Biochemist: The target is elongation factor 1-beta from a Candidatus Bathyarchaeota archaeon.

Target sequence: MRILGGICMGRVMATIRVFPSTTEEDLNLLVESIDAKLPSEARLYTYRREPIAFGIEALILEVIVPEETMGEVLDRVEEAIRSVEGVSEVEVILTRRV

Starting nanobody, numbered sequentially: QVQLVESGGGSVQAGGSLRLSCAASGSISSFNVMGWFRQAPGKEREGVAALGTLLGDTYYANSVKGRFTVSLDNAKNTVYLQMNSLKPEDTALYYCAANKRAVSIDYWTKNYEYWGQGTQVTVSA

This is the structural model for those sequences.
Amino acid sequence: MRILGGICMGRVMATIRVFPSTTEEDLNLLVESIDAKLPSEARLYTYRREPIAFGIEALILEVIVPEETMGEVLDRVEEAIRSVEGVSEVEVILTRRV
Amino acid sequence: QVQLVESGGGSVQAGGSLRLSCAASGSISSFNVMGWFRQAPGKEREGVAALGTLLGDTYYANSVKGRFTVSLDNAKNTVYLQMNSLKPEDTALYYCAANKRAVSIDYWTKNYEYWGQGTQVTVSA
Repeated sequence: MRILGGICMGRVMATIRVFPSTTEEDLNLLVESIDAKLPSEARLYTYRREPIAFGIEALILEVIVPEETMGEVLDRVEEAIRSVEGVSEVEVILTRRV
Repeated sequence: QVQLVESGGGSVQAGGSLRLSCAASGSISSFNVMGWFRQAPGKEREGVAALGTLLGDTYYANSVKGRFTVSLDNAKNTVYLQMNSLKPEDTALYYCAANKRAVSIDYWTKNYEYWGQGTQVTVSA
């Protein structure tokens, strides 16, 4: 937590599940496309793959956003991810203060 | 211009311990992740351990879990790799790496932006 002028500058980590459109998507390239479209207030911190079914994987993204504007910024993050070719569905799983 | 310098390599008998250091010339806070990779002769470079610099979260290859520990000293701009219970198969050239962008924590990408020159670890039977 960083303090500026007596105001606490909080951060939130959002865990976001991203479903690719096909099983043939290169998930690393998909992440690069997603990262490029994120709003400037958001920071992609890490990512991993999650098996959903035989031969099918989703992406799990850990995205950092400001606490004070979390709702607005997360909406724009979801919109940005959905705009990427190769993304079928986007789901915010949880948020936590970090 | 960022430079990463590894140190602490050497020779040790199986079961022994070594601690590797990776000193960064710039602020570690400018990186998203720092990690350790290794390459044995005739093999591809592989991921060993990684640390997210913001939260201090750590990630390990299955072959080293429980034996190796990665840690960060922000004040010294240094990342460490503590290697315990060393085995001959741990023999390799160990590299420190850093990246400003996110990397996969379960699929060890090799496209890190910055790399050290490596430090040799040799584990004899």

The structures and effects discussed are computed predictions, not measurements, and real binding may differ.

I'm worried that F31E, L55F, R101L and I105L might wreck the nanobody's binding. Should I be?

Structural biologist: Yes, predicted binding is far worse, with no reliable pose. Originally, L55 in CDR2 rests against target M13, Y45 and V98, and I105 in CDR3 against target T46, while F31 and R101 only graze the target. Changing those hydrophobic shapes may spoil the fit, but no single substitution can be blamed.

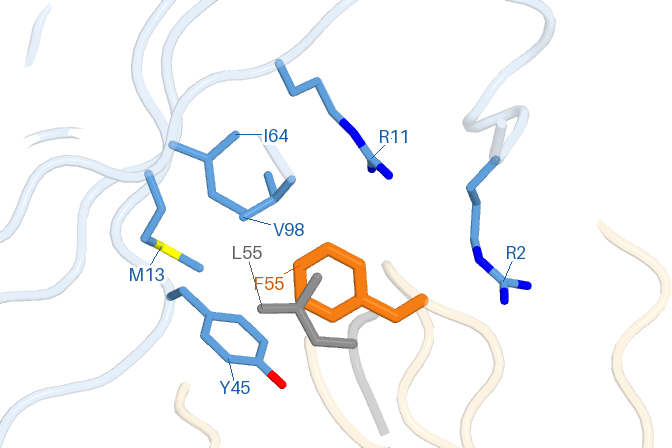
L55F is shown with target M13, Y45 and V98, with the old side chain gray, the new one orange and target residues blue. Each close-up shows one of several predicted models, with close polar atoms joined by dashes; only those that persist from model to model count as bonds in the text.

Biochemist: Do N32G and D106G favour or disfavour binding?

Structural biologist: They strongly disfavour it in the model, which finds no convincing placement. N32 in CDR1 normally hydrogen-bonds to target R43 and the Y45 backbone, while D106 meets target R48 and R49. Glycines plausibly remove anchors at both ends of that strand.

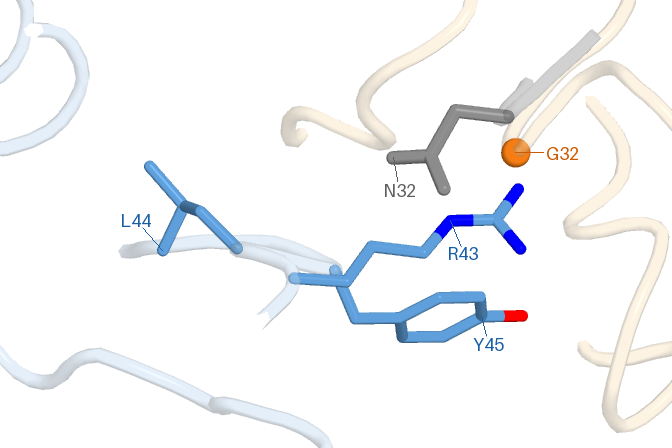
N32G is shown with target R43, L44 and Y45.

Biochemist: Do N32H, L54V, L55W and D57N push affinity up or down?

Structural biologist: Far down, by prediction. All the original residues touch target Y45, with D57 hydrogen-bonding to it. Reshaping that tyrosine's surroundings may be too disruptive, though without a trustworthy pose the cause is unclear.

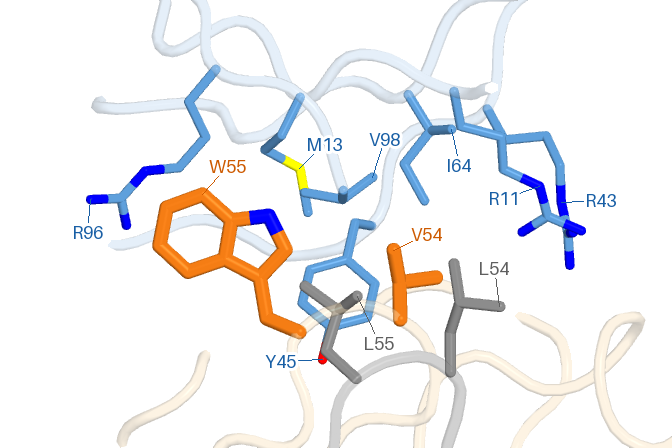
L55W and L54V are shown with target M13, Y45 and I64.

Biochemist: Are R101H and A102V likely to strengthen binding?

Structural biologist: No, they probably weaken it. In CDR3, valine extends A102's contact with target L44 along to Y47, but H101 has no stable partner and binder N32 stops resting against target Y45. Touching more residues need not mean fitting better.

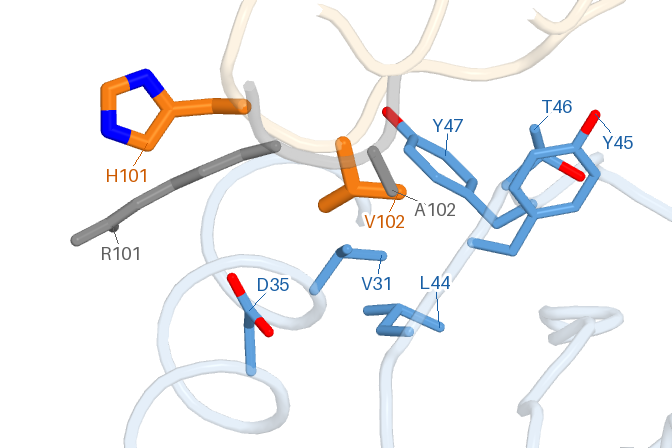
A102V and R101H are shown with target D35 and L44 through Y47.

Biochemist: Should I worry about T53S with G56W?

Structural biologist: Yes, binding is predicted to worsen, and the pose becomes uncertain. Both original CDR2 residues merely brush target Y45, so contacts explain little. Replacing a flexible glycine with bulky tryptophan might distort the loop.

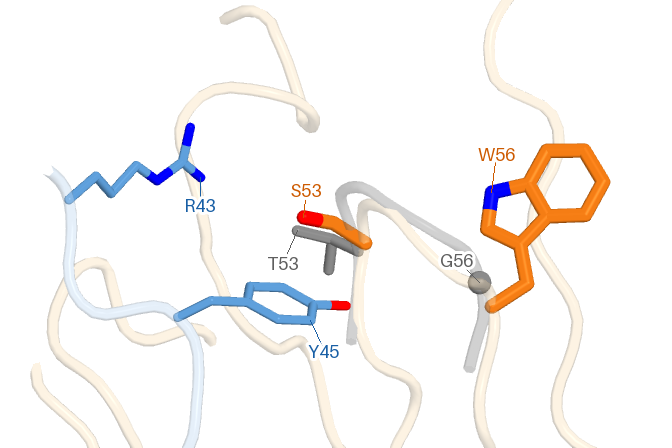
T53S and G56W are shown with target R43 and Y45.

Biochemist: How do L54I and S104D bear on binding?

Structural biologist: They favour it greatly in the prediction, making this variant the working design. I54 keeps leucine's contacts with target Y45 and I64, loses R11 and adds a backbone hydrogen bond to Y45. Where serine simply lay against target Y47, D104 also hydrogen-bonds to it and forms a salt bridge with R49. Binder V103 gains backbone pairing with target Y45. Acid suits this arginine-bearing strand, though the credit belongs to the pair.

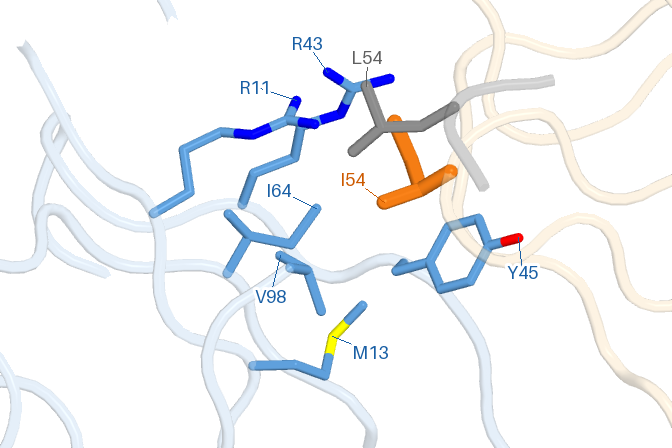
L54I is shown with target R11, Y45 and I64.

Biochemist: Which way do T53S, I54G, D106G and Y107Q move affinity?

Structural biologist: Sharply down, the model suggests. S53 gains a backbone hydrogen bond to target Y45, but G54 gives up the hydrophobic contact with Y45 and I64. G106 and Q107 both let go of target R49, sacrificing D106's salt bridge. Stripping side chains from separate patches plausibly outweighs the gain.

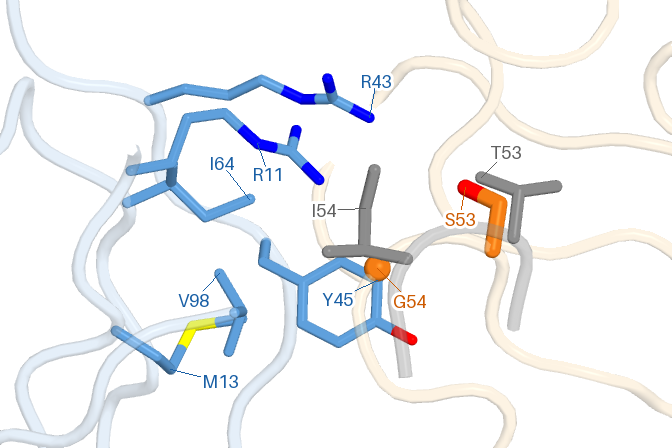
I54G and T53S are shown with target Y45 and I64.

Biochemist: Would F31Y and D104Y strengthen binding?

Structural biologist: No, they probably weaken it greatly. Y104 lies across target Y47, R48 and R49 but lacks aspartate's hydrogen bond and salt bridge. Y31 loses the backbone bond to target R43, and binder V103 unpairs from Y45. The larger side chains may displace the loops.

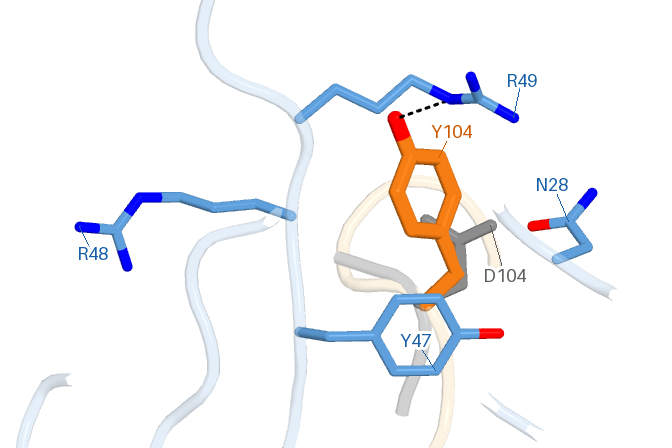
D104Y is shown with target Y47, R48 and R49.

Biochemist: Could V103P and D104S wreck binding?

Structural biologist: Yes, a large loss is predicted. V103 pairs its backbone with target Y45 and Y47, whereas proline, lacking an amide hydrogen, hardly reaches the strand. S104 and binder D106 both lose their salt bridges to target R49. Broken backbone pairing is a plausible cause.

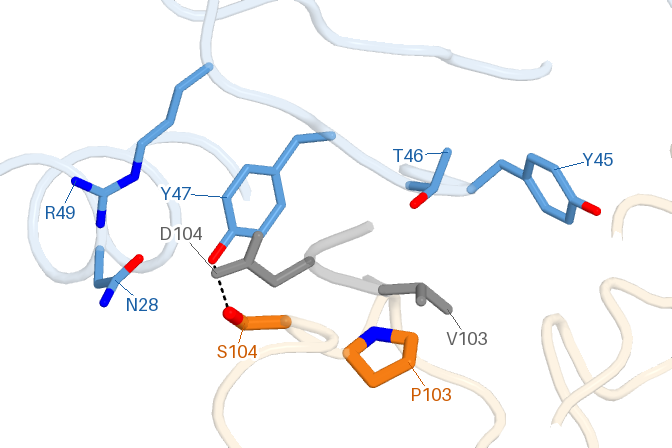
V103P and D104S are shown with target Y45, T46, Y47 and R49.

Biochemist: Comment on S29D, N32S, I54V and D104K.

Structural biologist: Together they strongly disfavour modelled binding. D29 gains a salt bridge to target R2, and V54 reaches target M13 and V98, but S32 loses the bond to the target's L44 backbone. K104 replaces attraction to target R49 with likely repulsion, and neighbouring D106 loses contacts too.

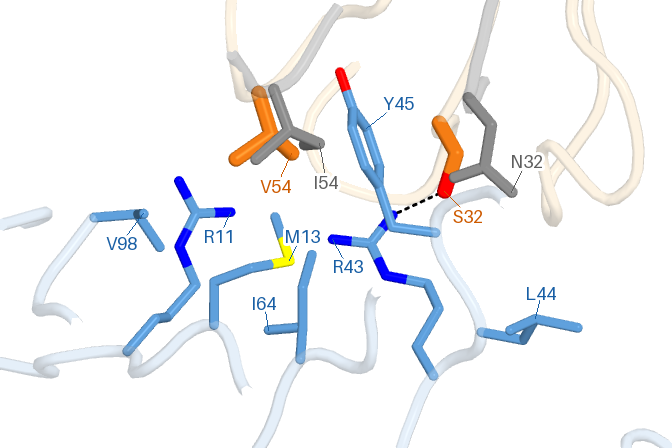
I54V and N32S are shown with target M13, R43, L44, Y45 and V98.

Biochemist: What about I54M, R101K, I105Y and D106Q: up or down?

Structural biologist: Predicted affinity falls steeply. M54 loses its backbone bond to target Y45, Y105 no longer lies against T46 and R48, and neutral Q106 abandons R49. K101 has no lasting contact. With binder V103 also unpaired, CDR3 appears to loosen from the strand.

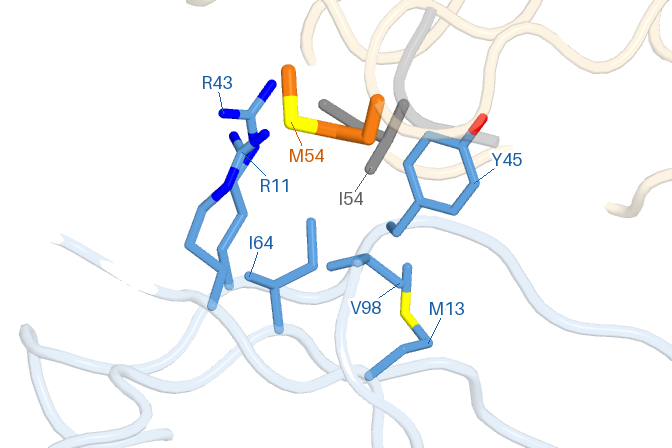
I54M is shown with target Y45 and I64.

Biochemist: Are S29T, G52R, A102P and D106W likely to tighten binding?

Structural biologist: No, they probably weaken it. T29 keeps its backbone bond to target R43, R52 gains a hydrogen bond to T46, and P102 reaches D35. However, W106 retains only contact with target R48, forfeiting the R49 interactions, and binder D57 loses its bond to target Y45. Those losses may dominate.

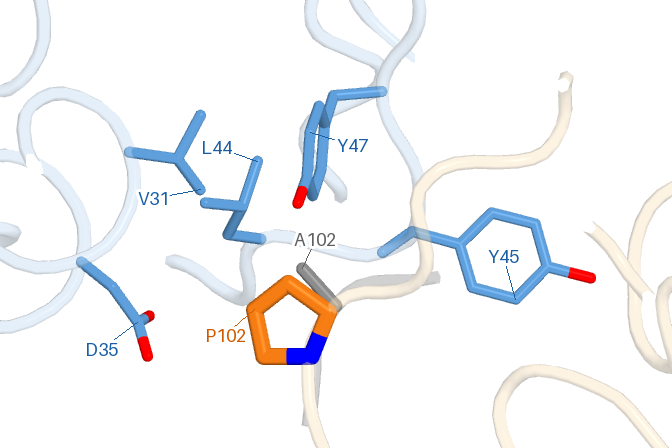
A102P is shown with target D35, L44 and Y47.

Biochemist: Are L55D and I105Y cause for concern?

Structural biologist: Yes, computed binding is much worse. D55 gains a salt bridge to target R96 but leaves M13. Y105 preserves isoleucine's contacts, yet neighbouring D106 slips from target R48 and the R49 backbone. Charge may suit the hydrophobic patch poorly, or tyrosine may crowd CDR3.

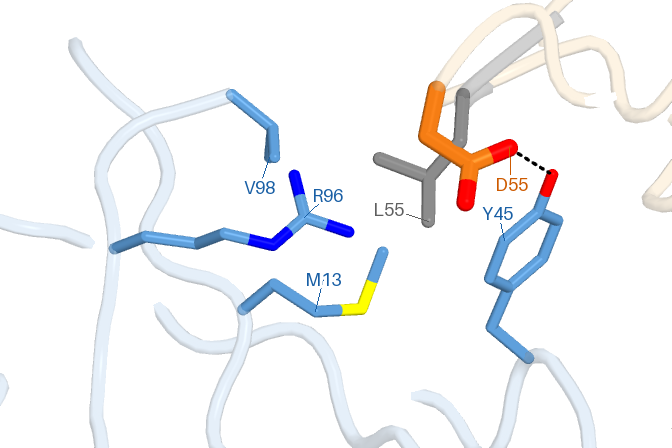
L55D is shown with target M13, Y45 and R96.

Biochemist: Do V103R and D104S help or hinder?

Structural biologist: They are expected to hinder binding severely. R103 trades backbone pairing with target Y45 and Y47 for a hydrogen bond to T46, and S104 loses the salt bridge to R49. A long, positive side chain seems ill suited to valine's place.

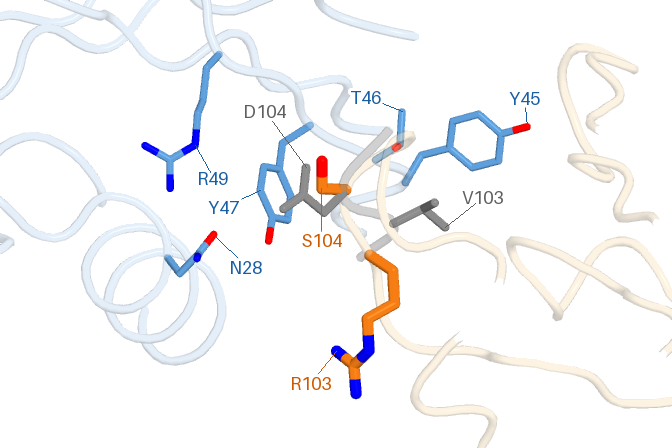
V103R and D104S are shown with target Y45, T46, Y47 and R49.

Biochemist: Where do G52L, D104S, T109D and K110S take affinity?

Structural biologist: In neither direction, by prediction, so the working design stays. L52 adds contact with target T46, while S104 gives up the polar links to Y47 and R49. Binder positions 109 and 110 have no persistent contact before or after. Gains and losses may cancel.

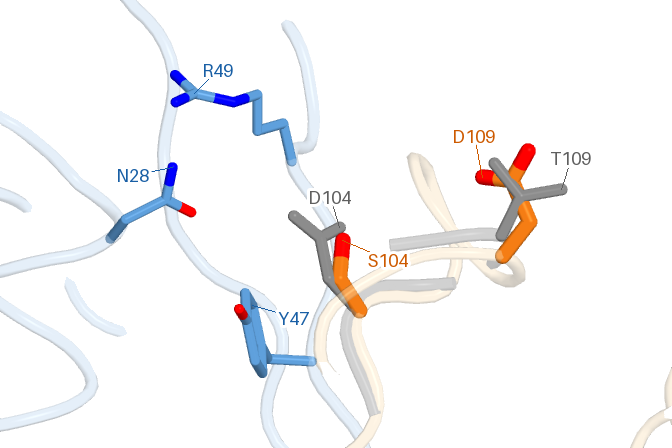
D104S and T109D are shown with target N28, Y47 and R49.

Biochemist: Would G52L and D104S alone strengthen binding?

Structural biologist: No, they are probably neutral and aren't kept. The same trade recurs, suggesting T109D and K110S matter little. Since serine at 104 is tolerable here, the earlier losses alongside it may stem from binder position 103, unless L52 compensates.

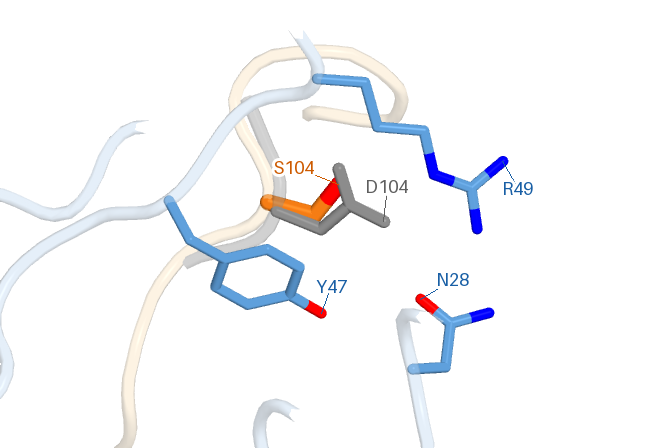
D104S is shown with target Y47 and R49.

Biochemist: Should V103R, D104S, I105P and Y107E worry me?

Structural biologist: Yes, predicted binding drops heavily. P105 cannot donate isoleucine's backbone hydrogen bond and only skims target T46 and Y47. R103 pairs with target Y47 but no longer Y45, and S104 and E107 lose hold of R49. Again the strand pairing appears to fray.

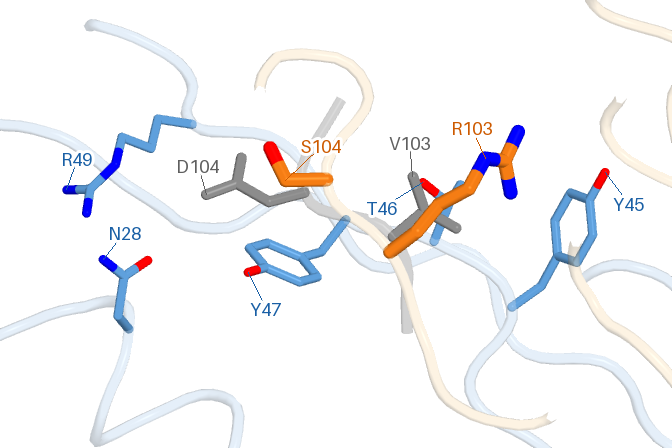
V103R and D104S are shown with target Y45, T46, Y47 and R49.

Biochemist: Do V33A, R101K, V103I and Y107D favour or disfavour binding?

Structural biologist: They favour it in the model, and this becomes the working design. I103 keeps valine's backbone pairing and contact with target T46, and now also leans on Y45. A33, K101 and D107 make no lasting contact, so Y107's contact with target R49 goes. Binder I105 gains contact with target Y47, and K110 hydrogen-bonds to N28, despite lying near positive R49. Isoleucine's fuller fit may help, but it isn't isolated.

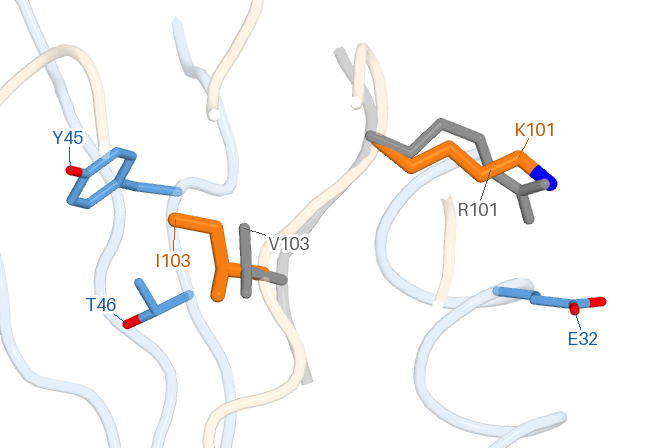
V103I and R101K are shown with target E32, Y45 and T46.

Biochemist: Which design comes out best?

Structural biologist: That one, carrying V33A, L54I, R101K, V103I, S104D and Y107D. It has a confidently modelled interface and is predicted to bind far better than the start.

Final sequence: QVQLVESGGGSVQAGGSLRLSCAASGSISSFNAMGWFRQAPGKEREGVAALGTILGDTYYANSVKGRFTVSLDNAKNTVYLQMNSLKPEDTALYYCAANKKAIDIDDWTKNYEYWGQGTQVTVSA

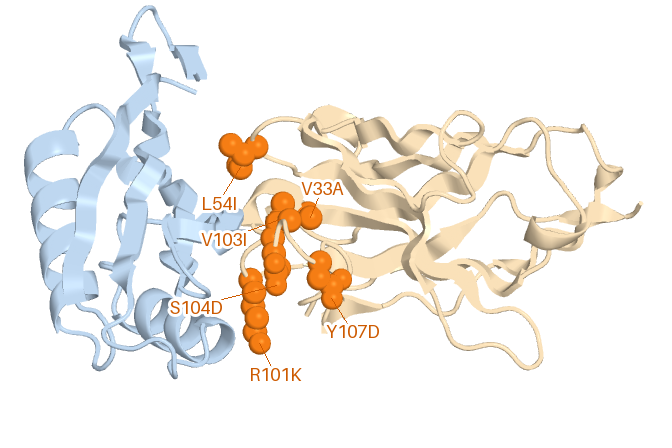
The final complex shows the target in pale blue, the binder in pale orange and side chains differing from the start as orange spheres.

Biochemist: So what does this target want from a binder?

Structural biologist: The predictions favour gripping its strand from R43 to R49. Branched hydrophobic residues at binder 103 and 105 pair their backbones with it, beside a small A102. Aspartates at 104 and 106 complement target R49, although 104 accepts serine alongside L52. Binder I54 and L55 cover the hydrophobic patch of target M13, Y45, I64 and V98, while N32 and D57 hydrogen-bond to target R43 and Y45 respectively.

Judging from combined substitutions, the predictions discourage proline at binder 103 or 105, positive charge at 103 or 104, tyrosine at 104 or 105, losing the acid at 106, and charge or aromatic bulk at 55. New contacts seldom appear to repay lost backbone pairing.